# Refining a minibinder against a bacterial amidase

The target was a bacterial N-acetylmuramoyl-L-alanine amidase.

Target sequence: MTARKIDTIVIHCSATEYGNRSIFKRWHKKRGWDDVGYHFIINNSYPKKKDWYNKTPDFSSDGRIEKGRPVEIAGAHVRLHNENTVGICLVGDRTFTAKQFESLKKLVKRLSLEFKISSIKGHYEFDTAQEQGKTCPNINMVMLRKLLTDPD

Starting binder sequence: MRLLRRFKSERDRRIVREFQRTGDAELLKKLPKYRDMSPRTLQRLFFILENVPAGASLEDFRRFVR

Predicted structure:
Amino acid sequence: MTARKIDTIVIHCSATEYGNRSIFKRWHKKRGWDDVGYHFIINNSYPKKKDWYNKTPDFSSDGRIEKGRPVEIAGAHVRLHNENTVGICLVGDRTFTAKQFESLKKLVKRLSLEFKISSIKGHYEFDTAQEQGKTCPNINMVMLRKLLTDPD
Amino acid sequence: MRLLRRFKSERDRRIVREFQRTGDAELLKKLPKYRDMSPRTLQRLFFILENVPAGASLEDFRRFVR
Repeated sequence: MTARKIDTIVIHCSATEYGNRSIFKRWHKKRGWDDVGYHFIINNSYPKKKDWYNKTPDFSSDGRIEKGRPVEIAGAHVRLHNENTVGICLVGDRTFTAKQFESLKKLVKRLSLEFKISSIKGHYEFDTAQEQGKTCPNINMVMLRKLLTDPD
Repeated sequence: MRLLRRFKSERDRRIVREFQRTGDAELLKKLPKYRDMSPRTLQRLFFILENVPAGASLEDFRRFVR
């Protein structure tokens, strides 16, 4: 049986100050999806809405990797590019924590050992995202790829 | 772009903008403050300055920049 061929990791942001897998799954199901659209979510210290608005951060959540949709199933995260990609979402809008980037580097290394990854892209680097004017993940991907591939 | 706000000189901003376009941290050595820093350290420092909120702990900064 042919498994889907994953060759690309796609980086997203949630464009929110707070969130977690459960919240994003609920939002995506309201849009008509069967599950959260991302394969992985990397939390910051505001997993819940009240944590952000009450200024009561949960530092144990910072950098936590949560599993979204199983990697065996195509995601719903890049229009027309879901079949060969794995989606990773960083909780945040324009800034992210050092622990989130540490966790991202570890996750990318793990996925690269599991799959023949040939490309790491941001959502905005896809033609269908560019047609929609998306800037997700709001990170300079030239700089981020340098960070993620730096031997360390 | 948070990084570019830190540089007032058009010359300096041009250097930083070219670094952002190419990923070539050797370009940052044209800035006198950074002349003696390694490209690897500069890559990580400038990534933090652009993408991580002010007020991150000194320990997180030092671990990440190393």

All structures and outcomes described here came from computational prediction, and none was measured experimentally.

## Design 1

Changing F to Y at position 19, Q to H at position 20 and F to P at position 47 strongly disfavored predicted binding, and the starting binder remained the running best.

In the binder's helix 2, F19 had touched target M143, and Q20 had made a backbone hydrogen bond to target N140. In helix 4, F47 had rested on a hydrophobic patch of target F101, I139, M143, L144 and L147. The variant had no reliable placement. Proline removes the aromatic ring and disrupts helices, making it a likely culprit, though it was not tested alone.

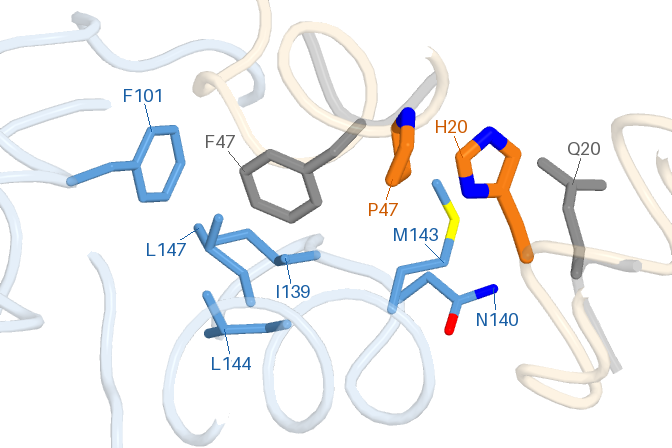
F to P at 47 and Q to H at 20, overlaid on the earlier pose near target F101, N140 and M143, with old side chains gray, new ones orange and target residues blue. These views use one predicted model apiece and draw its polar contacts as dashes; only those that persist from model to model count as bonds in the text.

## Design 2

When L to K at position 58 was applied, predicted binding went up sharply, and this design became the running best.

Neither side chain held a steady target contact from this spot in helix 5. Binder R40 even lost its hydrogen bond to the backbone of target P151 and its salt bridge to D152. Lysine may suit an exposed position better than leucine, but the contacts did not explain the gain.

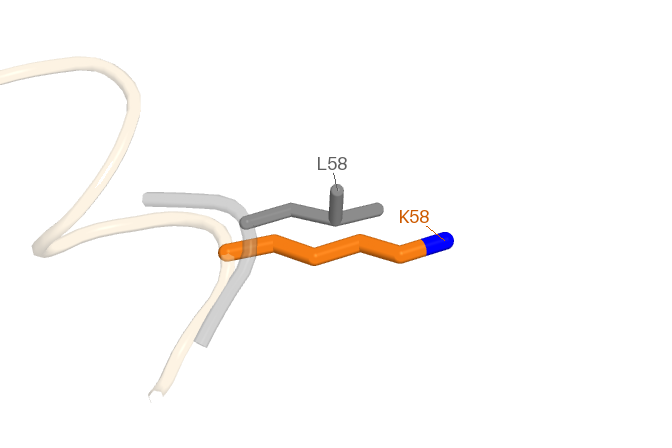
L to K at 58, with no target residue near enough to draw.

## Design 3

The variant with N to E at position 51 was predicted to bind far less tightly than the running best, and was dropped.

At the end of helix 4, binder N51 had lain against target F101 and shared a backbone hydrogen bond with F96. With glutamate, the model found no dependable binding arrangement. A negative charge was probably hard to accommodate so close to the hydrophobic patch.

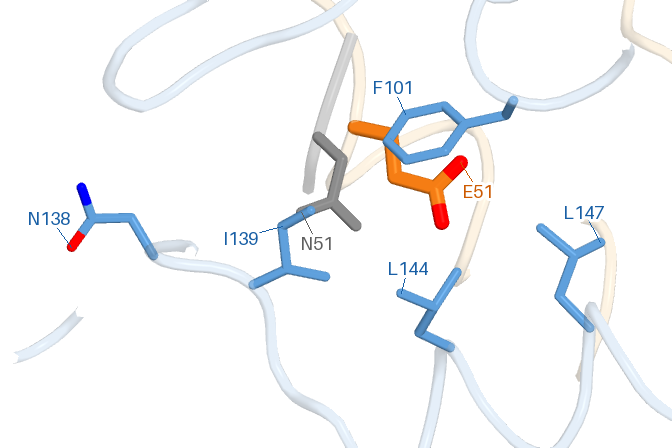
N to E at 51, overlaid on the earlier pose near target F101, I139 and L144.

## Design 4

This design combined R to L at position 44, F to L at position 46 and F to N at position 64. It bound much more weakly in the prediction than the running best, which stayed in place.

In helix 4, binder R44 had formed salt bridges with target D150 and D152, despite the like charge of nearby K105, while F46 had only grazed M143. In helix 5, binder F64 had covered target F101 and L147. Losing both charge pairing and aromatic cover could explain why the variant's position on the target became uncertain.

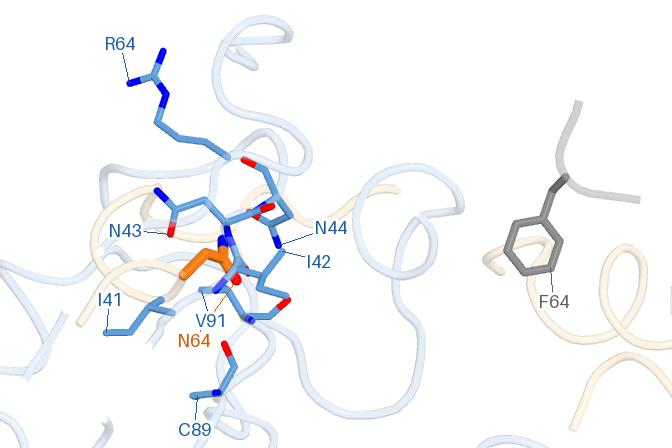
F to N at 64, overlaid on the earlier pose, with target I41, N43 and R64 among the residues drawn.

## Design 5

With D to E at position 60, the predicted strength of binding shrank, and the change was not kept.

In helix 5, binder D60 had leaned on target K99 while sitting near the like charge of target D62. The longer glutamate kept that repulsion and lost the K99 contact. This may have been a poor trade, even though binder R40 regained its salt bridge to target D152.

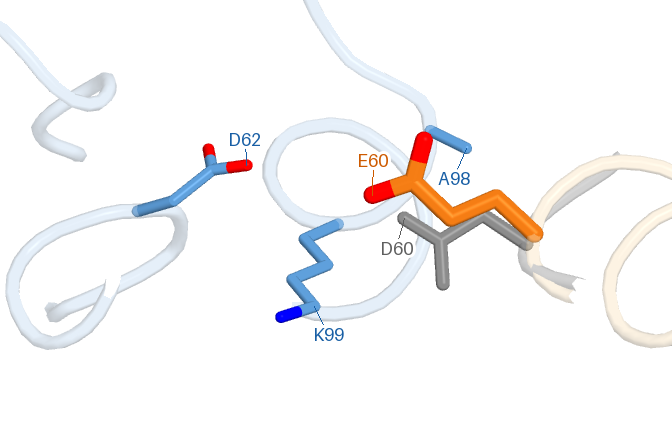
D to E at 60, beside target D62, A98 and K99.

## Design 6

Together, G to W at position 23, N to D at position 51 and P to S at position 53 heavily disfavored modelled binding and were discarded.

The binder's loop residue G23 had skimmed target V142 and K146, perhaps leaving little room for tryptophan. P53, in another loop, had touched target T95, and N51 had met F96 and F101. No trustworthy complex emerged. The result echoed the acidic change at 51 in design 3, but blame could not be assigned to one position.

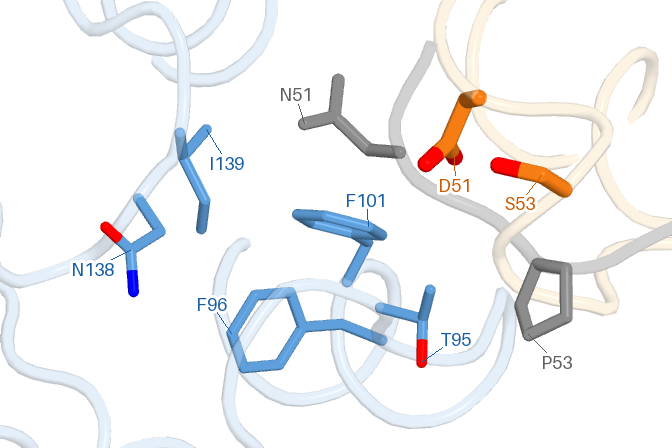
N to D at 51 and P to S at 53, near target T95, F96 and F101.

## Design 7

When G to W at position 23, D to W at position 60 and F to Y at position 64 were applied, expected binding went down steeply. The running best was unchanged.

The model could not place this variant with confidence. Tryptophan added bulk where binder G23 had approached target V142 and K146, and where binder D60 had met K99. Tyrosine added a hydroxyl to the ring that had covered target F101 and L147. Crowding or a buried polar group could have been responsible.

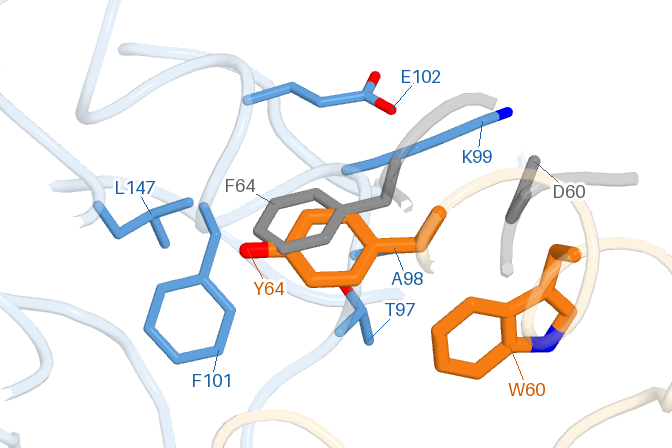
D to W at 60 and F to Y at 64, near target K99, F101 and L147.

## Design 8

The variant with A to G at position 54 was predicted to bind less tightly than the running best, and was set aside.

This loop position had no lasting target contact with either residue. Elsewhere, binder R44 lost its salt bridge to target D152, and binder D60 moved away from both K99 and D62. Glycine's flexibility may have shifted the interface indirectly.

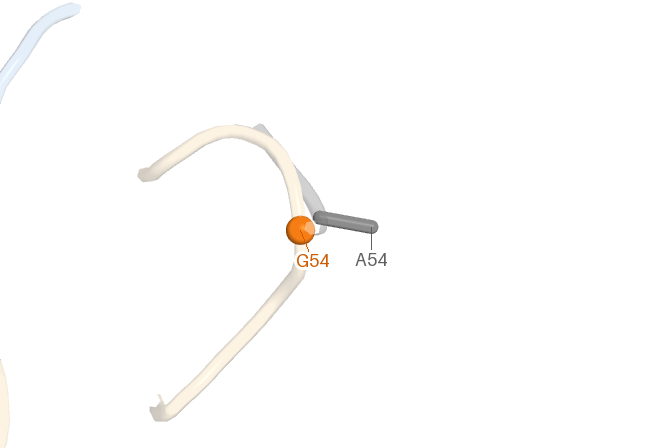
A to G at 54, with no target residue within drawing range.

## Design 9

This design carried P to Y at position 53. Its computed binding was far weaker than that of the running best, so proline stayed.

Binder P53 had touched target T95. Tyrosine instead lay against F96 and T97 and made a backbone hydrogen bond with F96. Binder R40 also settled against target D150, while D60 left K99 and D62. The new contacts brought no net benefit, possibly because proline's rigidity had helped shape the loop.

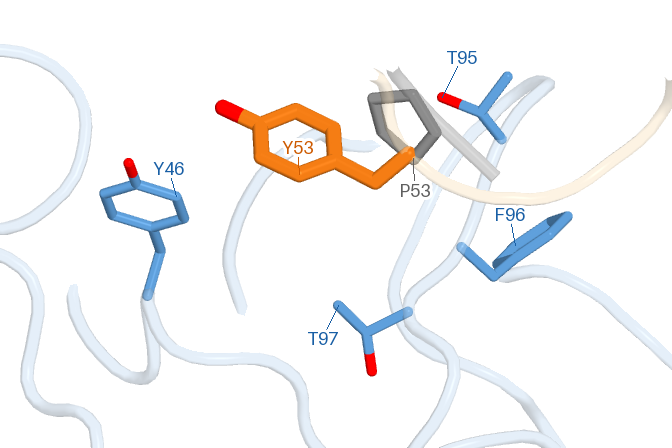
P to Y at 53, beside target T95, F96 and T97.

## Design 10

With Q to L at position 20, R to K at position 44 and F to Y at position 47, the predicted strength of binding shrank drastically. None of the changes was kept.

Binder Q20 had bonded to target N140, R44 had paired with the acidic end of the target chain, and F47 had covered the hydrophobic patch. Now no convincing arrangement was found. Lysine keeps arginine's charge with fewer hydrogen-bond donors, and tyrosine brings a hydroxyl to a nonpolar surface, so even these conservative changes may have been costly.

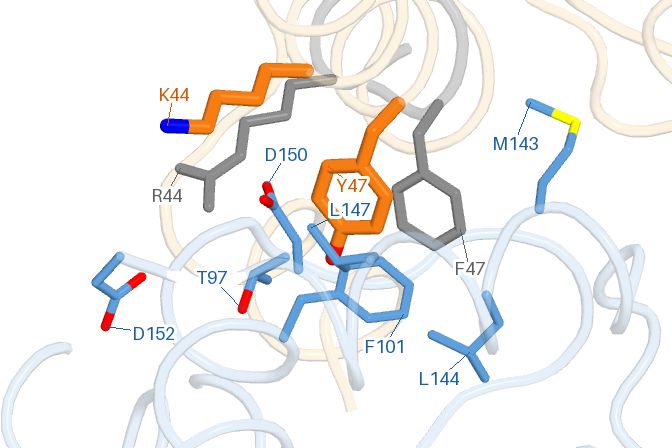
F to Y at 47 and R to K at 44, overlaid on the earlier pose near target F101, L147, D150 and D152.

## Design 11

Changing Q to F at position 43, I to L at position 48 and A to G at position 54 favored predicted binding. The whole set entered the new running best.

In helix 4, binder Q43 had touched only target K146, whereas phenylalanine also reached M143 and L147. Position 48 still just brushed target A98, and 54 stayed clear of the target. Binder R44 gained contact with L147 but lost its D150 salt bridge, while binder R2 left T95 and F47 left I139.

Wider hydrophobic cover from F43 was a plausible explanation, although that change was never isolated. G54 had been unfavorable alone, so being carried forward did not show that it helped.

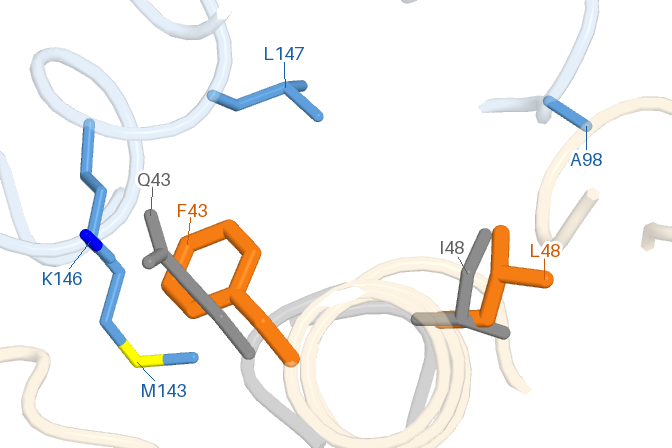
Q to F at 43 and I to L at 48, near target A98, M143, K146 and L147.

## Design 12

When T to V at position 22, F to R at position 43 and V to A at position 52 were applied, modelled binding went down greatly, and the design was dropped.

Binder T22, in helix 2, had only grazed target V142. Arginine at 43 replaced the ring on target M143 and L147 with a positive charge beside K146. Alanine shortened the loop side chain that had touched target F96, T97 and F101. Repulsion and lost packing may both have left the variant without a credible placement.

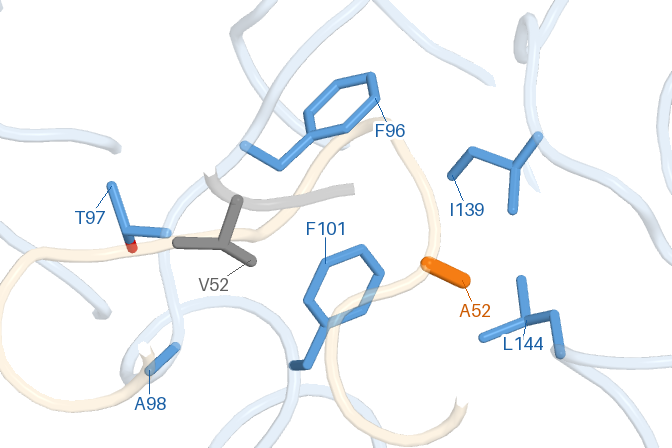
V to A at 52, overlaid on the earlier pose near target F96, T97 and F101.

## Design 13

The variant with T to I at position 22, P to Y at position 53 and D to S at position 60 was predicted to bind much less tightly than the running best, and went no further.

Isoleucine added bulk near target V142, tyrosine displaced the proline on target T95, and serine removed the charge near target K99 and D62. How the variant would sit was unresolved. Y53 had already been very unfavorable alone and was the leading suspect.

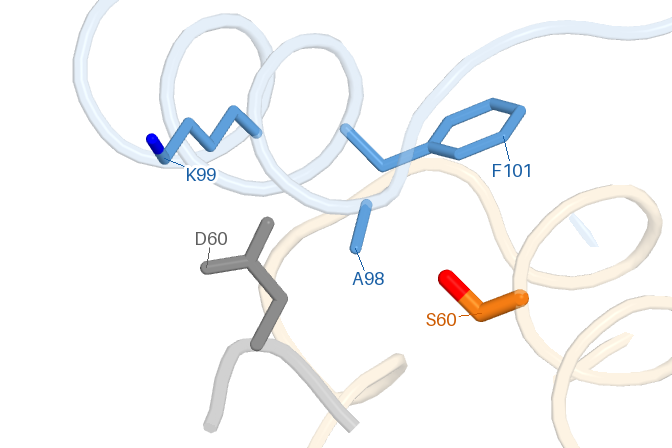
D to S at 60, overlaid on the earlier pose near target A98, K99 and F101.

## Design 14

This design carried R to K at position 35. It was predicted to bind about as strongly as the running best, which was retained.

Neither residue made a persistent target contact from this binder loop. Exchanging one positive side chain for another there apparently mattered little.

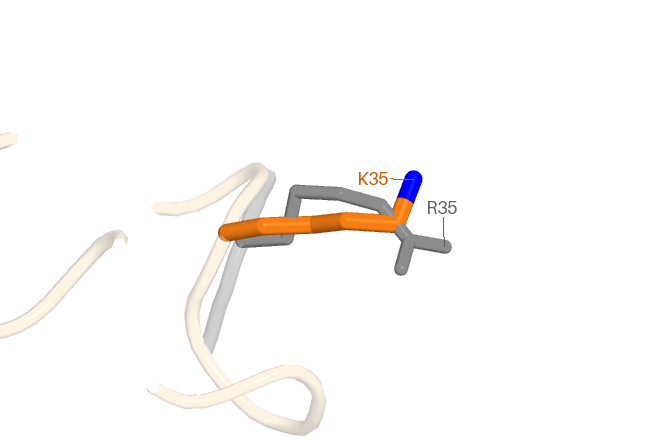
R to K at 35, with no target residue close enough to show.

## Design 15

With T to I at position 41, A to G at position 56 and F to I at position 61, the predicted strength of binding grew, giving a new running best.

Binder positions 41 in helix 4 and 61 in helix 5 had no steady target contact before or after, and loop position 56 lost its faint touch on target A98. However, binder R40 and R44 gained salt bridges to target D150, and R40 recovered its hydrogen bond to the P151 backbone. Binder D60 moved away from target D62 and K99. The changes may have jointly adjusted how the helices sat, improving charge pairing.

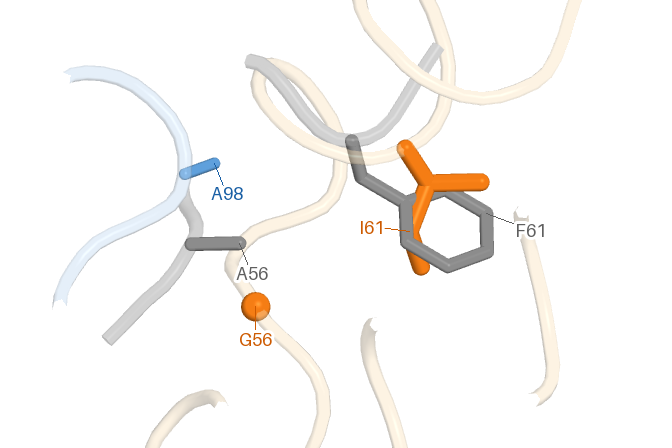
A to G at 56 and F to I at 61, with target A98 drawn.

## Design 16

Changing Q to Y at position 20, F to Y at position 47 and D to W at position 60 strongly disfavored computed binding, and the running best stood.

Binder Y20 kept the backbone hydrogen bond to target N140 and added packing against N140 and M143. Y47 touched the same residues as F47. W60 gave up aspartate's contact with target A98 and only brushed E102. The contacts did not clearly explain so large a loss, though burying the Y47 hydroxyl would fit design 10 as well.

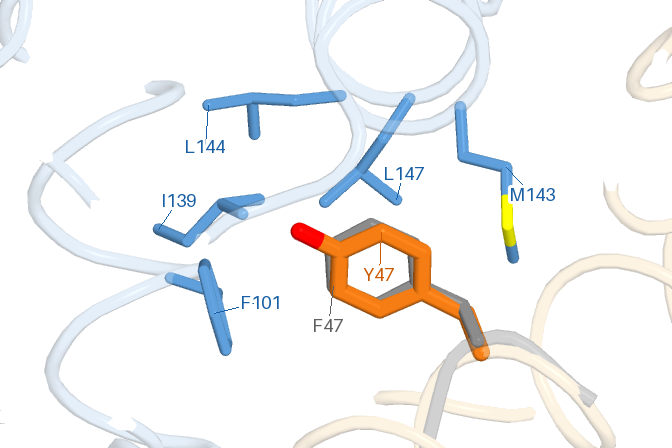
F to Y at 47, against target F101, M143, L144 and L147.

## The resulting binder

Design 15 was the best overall, combining the changes from designs 2, 11 and 15. It was predicted to bind far better than the starting binder, with a confidently modelled interface.

Final binder sequence: MRLLRRFKSERDRRIVREFQRTGDAELLKKLPKYRDMSPRILFRLFFLLENVPGGGSKEDIRRFVR

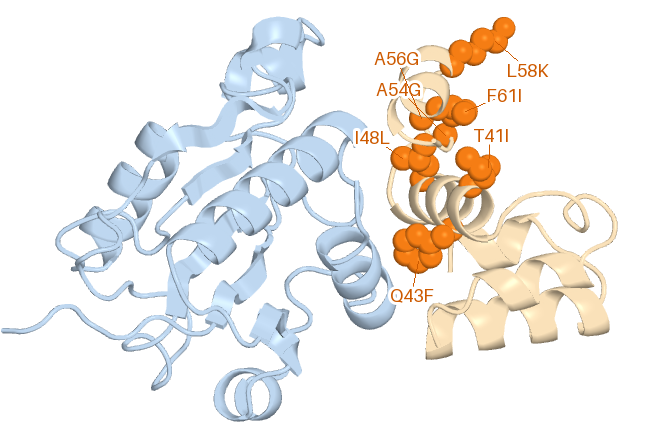
The whole final complex, with the target pale blue, the binder pale orange and side chains that differed from the start as orange spheres.

## What this target wanted from a binder

The predictions favored phenylalanines at binder positions 43, 47 and 64, covering the hydrophobic patch of target F101, M143, L144 and L147, with binder F19 also on M143. Around that patch, they favored arginines at 40 and 44 facing target D150, and the best design kept another at 63 paired with E102. Neutral N51, nonpolar V52 and rigid P53 met target F101 and the T95 to T97 loop, while binder Q20 bonded to N140.

Away from the interface, lysine was strongly favored over leucine at 58, for reasons the contacts did not reveal.

The clearest things to avoid, according to the predictions, were glutamate at 51 and tyrosine at 53, followed by glutamate at 60. Replacing the interface phenylalanines, altering R44, or putting tryptophan at 23 or 60 also accompanied large predicted losses, but only in combinations, so each warning was less certain.